The target was the NIF system FeS cluster assembly NifU C-terminal domain-containing protein from Bacteria candidate phyla.

Target sequence: MEQQTKEKFIEEIERVLQVVREGLAMHGGNVELVDCEADTGKVSLRLQGACVGCPMSEMTFKAGIEEALFEMVPSVKEVIQVD

Starting minibinder: SAERRRREAELRILIRIDIIEFVDELIEDGDARLAEEILRLFDEVKKISPEGMRRLGVLMREISRRLAAGEMSRGEKRRKGEEALRLLREIEAQ

Modelled complex:
Amino acid sequence: MEQQTKEKFIEEIERVLQVVREGLAMHGGNVELVDCEADTGKVSLRLQGACVGCPMSEMTFKAGIEEALFEMVPSVKEVIQVD
Amino acid sequence: SAERRRREAELRILIRIDIIEFVDELIEDGDARLAEEILRLFDEVKKISPEGMRRLGVLMREISRRLAAGEMSRGEKRRKGEEALRLLREIEAQ
Repeated sequence: MEQQTKEKFIEEIERVLQVVREGLAMHGGNVELVDCEADTGKVSLRLQGACVGCPMSEMTFKAGIEEALFEMVPSVKEVIQVD
Repeated sequence: SAERRRREAELRILIRIDIIEFVDELIEDGDARLAEEILRLFDEVKKISPEGMRRLGVLMREISRRLAAGEMSRGEKRRKGEEALRLLREIEAQ
């Protein structure tokens, strides 16, 4: 994988996540980009704070973040939540 | 335009976050059917007008602020959930 390609991929993902973090902050939550694979479009995220530990919330957050990333960063193909 | 589409996507993320937190409160209160309908309808409305997005955003921000402050009884949460659902149905009809 080219370093410039991964750096651009990360920048695009982080731009979306910054909006997500702004929304999560009111609720005591946060999100971290753990890893990404530009070649496959796989993105690994860690949810933090008040949004952790509720299965329905975690599934819904993952789906919502995934939808946003698919719309705003077309090279994203899969979002994985990690612990 | 691409800028408008990006702004709309960002607003949708913010509203979804507020909805998720509110829905969790409704489920904890025993109002799971209302919670599920709100999420379902929000996910089904693919295109929300700028005014619909603004109205939904204002409502959800108010709900989130009051939840964070501990200001809502179970009955008030249910009434606000019903208000959110009515707005979503109005948006869907557009």

Every structure and outcome here came from prediction, and none was measured at the bench.

With A35G in place, the binder was predicted to outperform the starting design. Position 35, in helix 2, had no lasting contact with the target as either alanine or glycine. Elsewhere, binder I13 picked up target V19 while binder E10 lost target M72, an exchange that did not obviously explain the gain. This mutant became the parent, the design on which further mutations were made and judged.

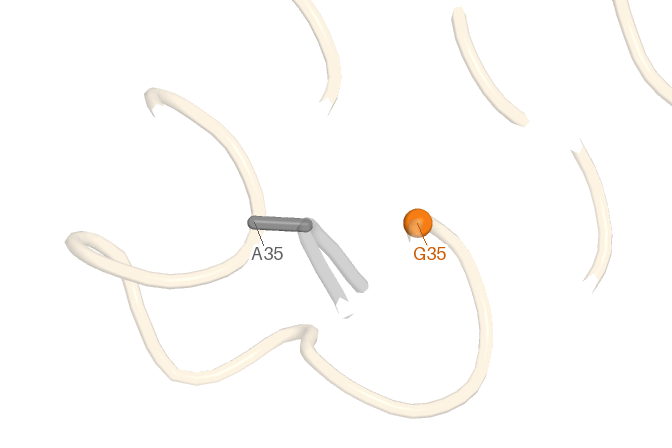
Binder mutation A35G, with no target residue near enough to draw; close-ups show the old side chain in gray, the new in orange and target residues in blue. Here and below, any dashes link polar atoms that lie close in one sampled model; the text follows the consensus of the predictions, so the two can differ.

When E21Y/I63V was made, predicted recognition of the target improved. In helix 1, E21 had rested against only target H27, whereas the tyrosine also reached target L24 and F61. An aromatic ring plausibly suited that hydrophobic patch better than a carboxylate. Position 63 in helix 3 stayed off the interface, so Y21 was the likelier contributor, although the pair was not separated. Both mutations were kept.

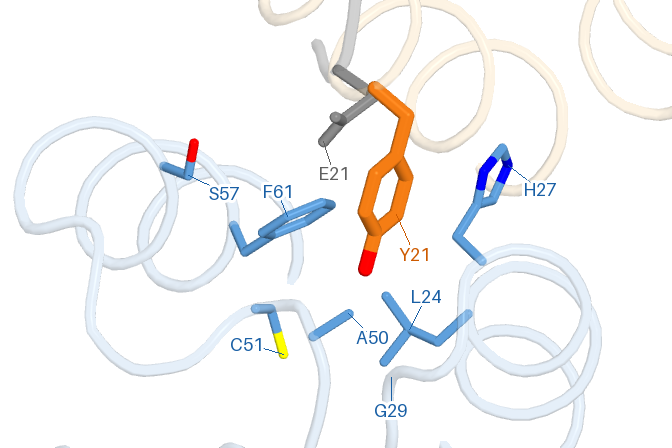
Binder E21Y among target residues including L24, H27, C51 and F61.

A9K/I13Y/Y21F/R61E, spread over helices 1 and 3, weakened modelled binding and was dropped. Binder K9 traded alanine's packing against target M72 for a salt bridge to target E71, and binder R6 lost M72 too. Y13 kept target A68 but gave up V19, while E61 lacked the arginine's contact with target M26. F21 retained the tyrosine's partners. The new salt bridge may have been poor compensation for the lost hydrophobic packing, but no single mutation could be blamed.

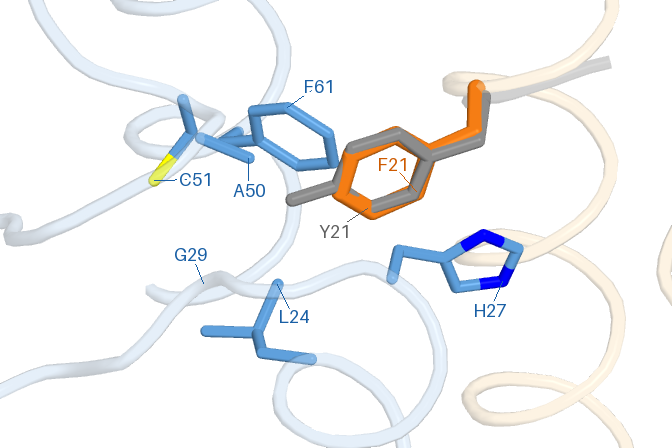
Binder Y21F, with target L24, H27, C51 and F61 among its neighbours.

As far as predicted binding went, K47Y was about neutral. Neither side chain at this helix 2 position engaged the target steadily. Binder R16 gained a salt bridge to target E67, while binder D43 brought a like charge near that same glutamate, and the effects may have offset each other. The parent stayed as it was.

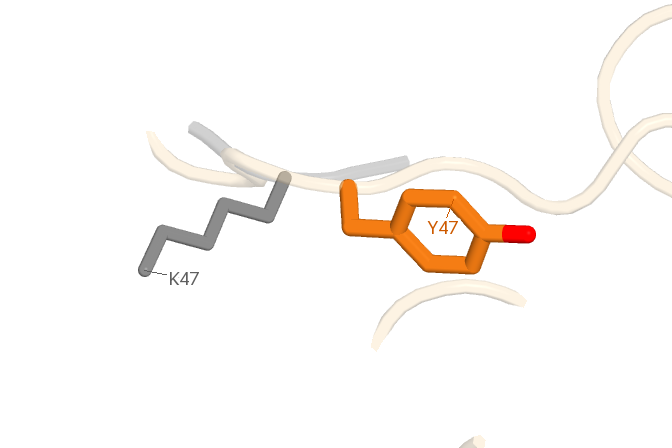
Binder K47Y, with no target residue within drawing range.

Relative to the parent, R6G/L14N made the computed interaction weaker, and it was not kept. In helix 1, R6 had lain against target R15 and M72, despite sharing a charge with R15, and L14 had covered target V19 and E22. Glycine only grazed M72, and asparagine merely brushed target V19 and G23. Binder I17, I20 and Y21 also all lost target F61. Removing packing surface while introducing poor helix formers may have unsettled the whole helix.

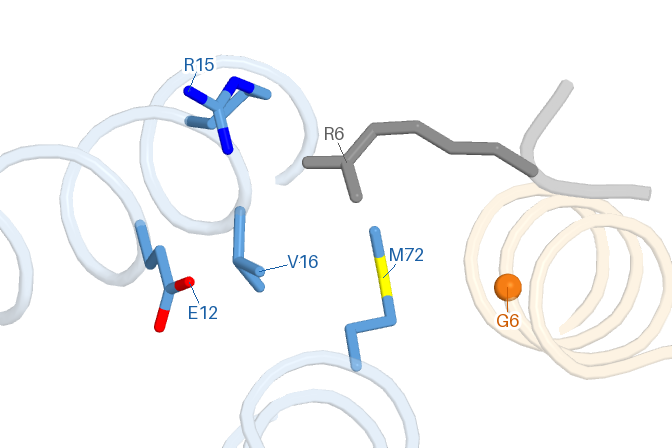
Binder R6G opposite target E12, R15, V16 and M72.

Carrying V23M, the binder roughly matched the parent in the prediction. The valine in helix 1 had no regular partner on the target, and the longer methionine only just reached target T60, apparently too lightly to matter. The parent was unchanged.

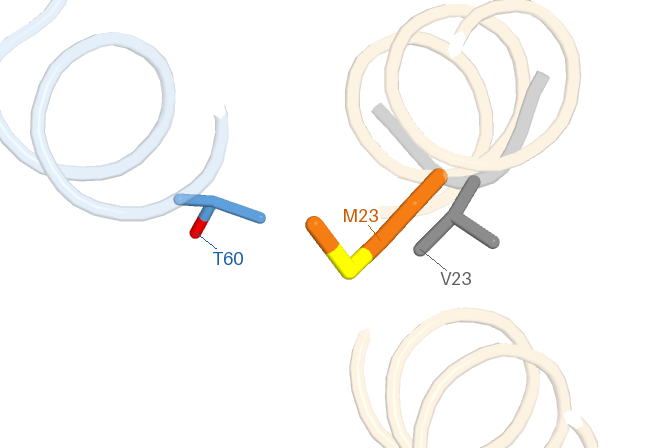
Binder V23M beside target T60.

Once I17Q was made, predicted recognition deteriorated sharply. I17, in the middle of helix 1, had nestled among target V20, G23, L24 and F61. Glutamine held on to V20 alone, adding a hydrogen bond to its backbone, and binder D18 lost its hydrogen bond to target H27. Because this was a single mutation, the damage could be assigned to position 17. Most likely a polar amide could not replace a branched hydrocarbon in so greasy a site, even with a hydrogen bond on offer. The isoleucine stayed.

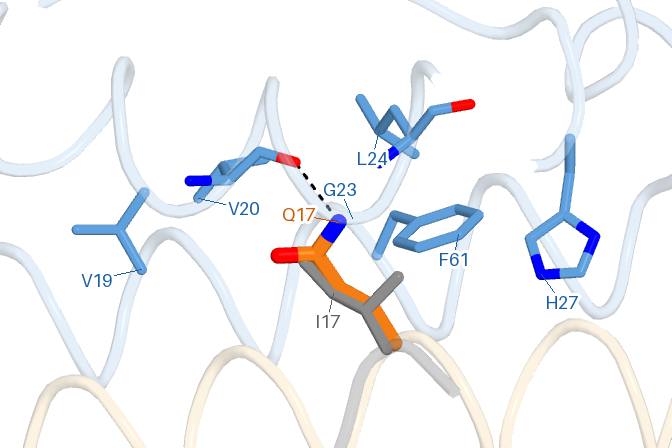
Binder I17Q surrounded by target V19, V20, G23, L24, H27 and F61.

A2G/V23M/E36D/E92R, distributed over helices 1, 2 and 4, strengthened predicted binding. None of these positions held a steady target contact before or after, including M23 this time. Elsewhere, binder R12 gained a salt bridge to target E71, and binder R16 settled against target G64. On the other hand, binder D43 approached the like-charged target E67, L14 lost target V19, and D18 lost its bond to target H27. These mixed shifts gave no clear explanation. All four mutations went into the new parent.

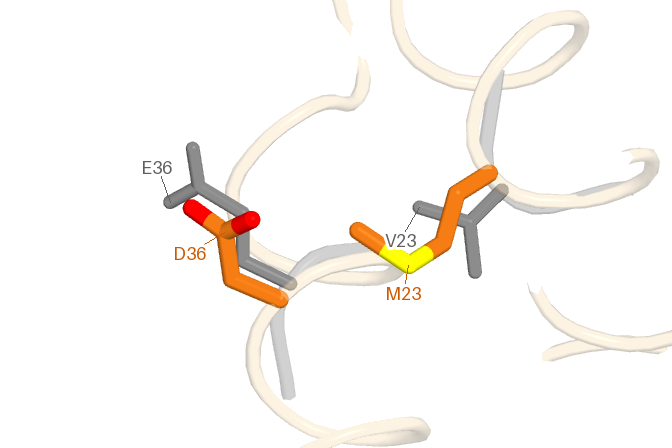
Binder V23M and E36D, with no target residue close enough to appear.

For binding the target, D24S/A68P was predicted to be detrimental. Serine preserved the hydrogen bond from position 24 of helix 1 to target S57. In helix 3, binder A68 had leaned on target M26, which the proline hardly met. The parent's salt bridges from binder R12 and K47 to target E71, and from binder K46 to target E67, disappeared, although binder L14 and D18 recovered their contacts. Proline lacks the backbone NH that a helix relies on and was a reasonable suspect, but it was not tested alone. Neither mutation was kept.

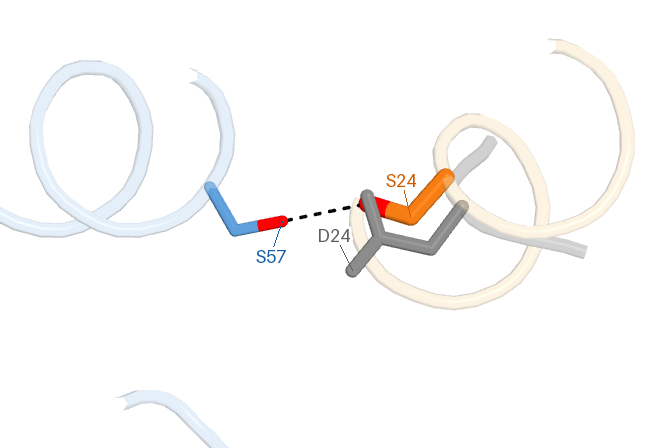
Binder D24S next to target S57.

Compared with the parent, D24H/K47Y made the modelled interaction far weaker and was discarded. H24 still hydrogen-bonded to target S57 and also packed against it. Y47, however, gave up a salt bridge to target E71, which the lysine had not been making when K47Y was tried alone. Binder R12 lost E71 as well, R16 left target G64, and Y21 left target L24, while binder L14 and D18 again regained their partners. K47Y may have cost more in this parent, or the two mutations may have combined badly.

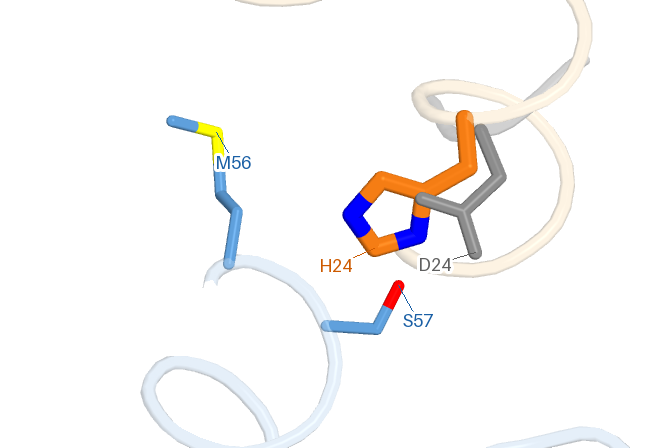
Binder D24H with target M56 and S57.

With D31F/D43E/K47Y/V63I in place, the binder was predicted to underperform the parent, which was retained. Loop position 31 and helix 3 position 63 remained off the interface. In helix 2, E43 avoided the aspartate's close approach to target E67, but Y47 again forfeited the bridge to target E71. The salt bridges of binder R12 and K46 went too, as did the contact of binder A68 with target M26. The return of the binder's L14 and D18 contacts seemingly could not make up for those losses.

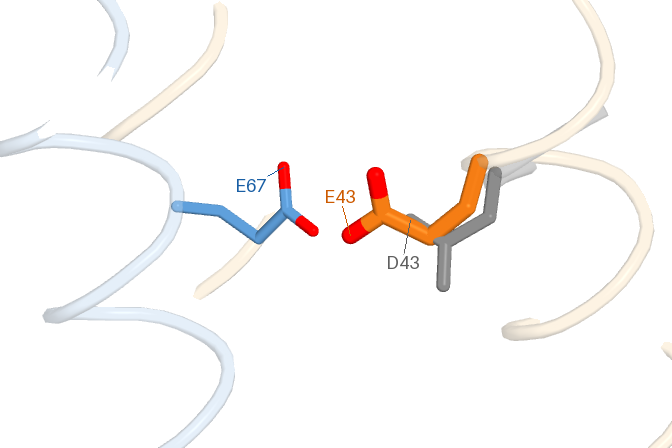
Binder D43E near target E67.

When D24H/I48R was made, computed recognition continued essentially unaltered. H24 kept the hydrogen bond to target S57 and added packing there, while position 48 in helix 2 had no settled contact either way. Histidine therefore looked tolerable at 24, suggesting that the large drop with D24H/K47Y involved Y47 or that particular combination. The parent was not replaced.

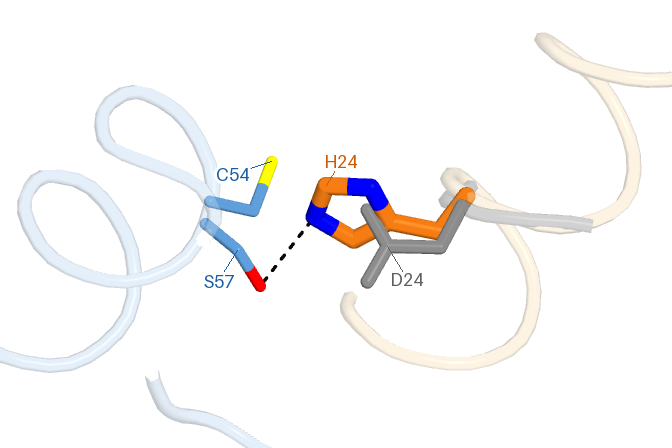
Binder D24H with target C54 and S57.

E10W/I20V/Y21F/D43N, in helices 1 and 2, greatly weakened predicted binding and was dropped. W10 kept target V19 but not M72. V20 still met target T60 and F61, and F21 still met target L24, H27 and F61, though each side chain was slightly smaller. N43 removed the like charge near target E67, yet binder R12, K46 and K47 all lost their salt bridges. Those losses and thinner packing might have accounted for the drop, but the individual shares were unresolved.

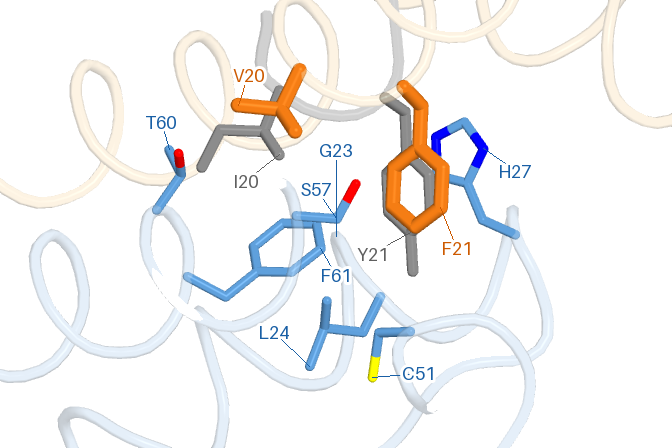
Binder Y21F and I20V facing target residues including L24, H27, T60 and F61.

As far as modelled binding went, R16M/L67H was beneficial. In helix 1, R16 had hydrogen-bonded to the backbone of target T60 and lain over target G64, and methionine kept only the G64 contact. Glycine leaves a shallow hollow on a helix, which a flexible nonpolar chain may have covered at a lower desolvation cost. In helix 3, H67 lost the leucine's glancing contact with target H27, and binder A68 left target M26. Meanwhile binder L14 regained target V19, D18 regained target H27, and I20 extended to target S57. The mutations shared the credit, and both were carried forward.

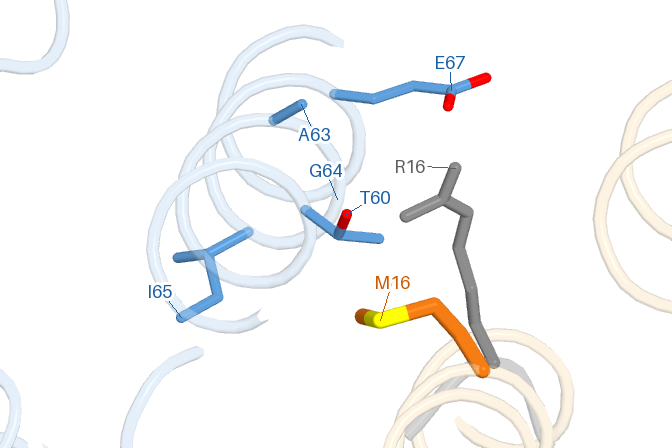
Binder R16M over target T60, A63, G64, I65 and E67.

Against this parent, K46Y/S64T made the expected interaction weaker. In helix 2, Y46 replaced a salt bridge to target E67 with a hydrogen bond and packing. In helix 3, T64 replaced a hydrogen bond to target H27 with packing against target M26 and H27. Binder I13 also lost target V19, although binder D43 no longer crowded E67. Added bulk seemed a poor substitute for well-matched polar contacts, and the pair was not kept.

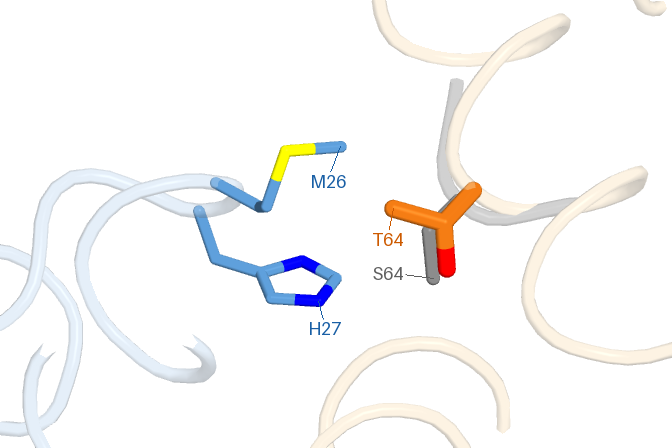
Binder S64T alongside target M26 and H27.

With I20R/D24T in helix 1, the binder was predicted to fall short of the parent. T24 maintained the hydrogen bond to target S57. R20 stayed against target T60 and F61 and bonded to the T60 backbone, but lost the isoleucine's contact with S57. Binder I17 came off F61 and binder R12 lost target E71, while L14 gained target E22 and M23 gained T60. A long charged chain may have disturbed the hydrophobic cluster around F61, though its effect was not isolated. The mutant was discarded.

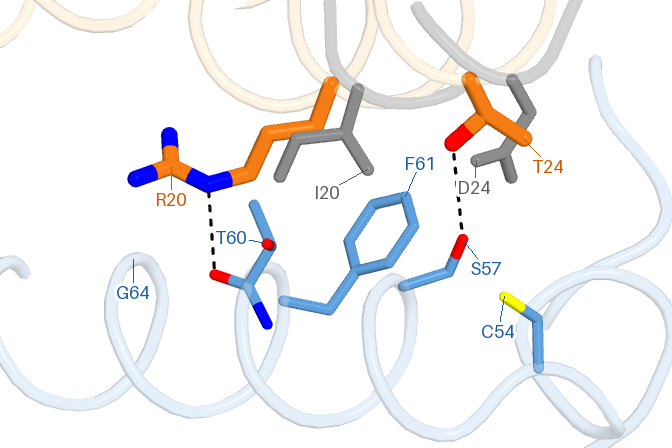
Binder I20R and D24T with target C54, S57, T60, F61 and G64.

The best design overall carried A2G/R16M/E21Y/V23M/A35G/E36D/I63V/L67H/E92R. Its interface was modelled with confidence, and it was predicted to bind far better than the starting design.

Final sequence: SGERRRREAELRILIMIDIIYFMDELIEDGDARLGDEILRLFDEVKKISPEGMRRLGVLMREVSRRHAAGEMSRGEKRRKGEEALRLLREIRAQ

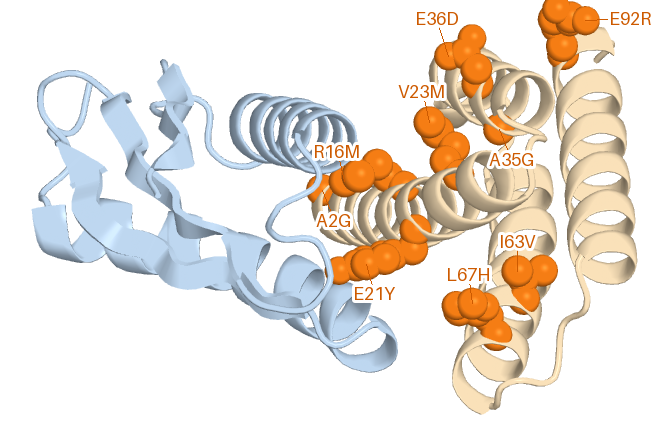
The final complex, with the target in pale blue, the binder in pale orange and side chains that differ from the start as orange spheres.

The predictions favored a hydrophobic face on binder helix 1. Its centre was I17, set against target V20, G23, L24 and F61, and flanked by aliphatic I13 and I20, methionine at 16 and tyrosine at 21. Binder R6, A9, E10 and L14 extended that face over target V19 and M72. Around it, the favored design placed hydrogen-bonding D18 and S64 at target H27, D24 at target S57, and the long chains of R61 and R65 against target M26. Positive binder residues facing target E67 and E71, notably K46 and R12, also appeared valuable, since every mutant that lost their salt bridges fared worse.

The clearest thing to avoid was a polar residue like glutamine at binder position 17. Evidence from combined mutations also argued against trimming positions 6 and 14, putting a charge at 20, placing proline in helix 3, or swapping a salt-bridging lysine for tyrosine. A new hydrogen bond did not improve predicted binding when it came with the loss of hydrophobic packing or a charge pair.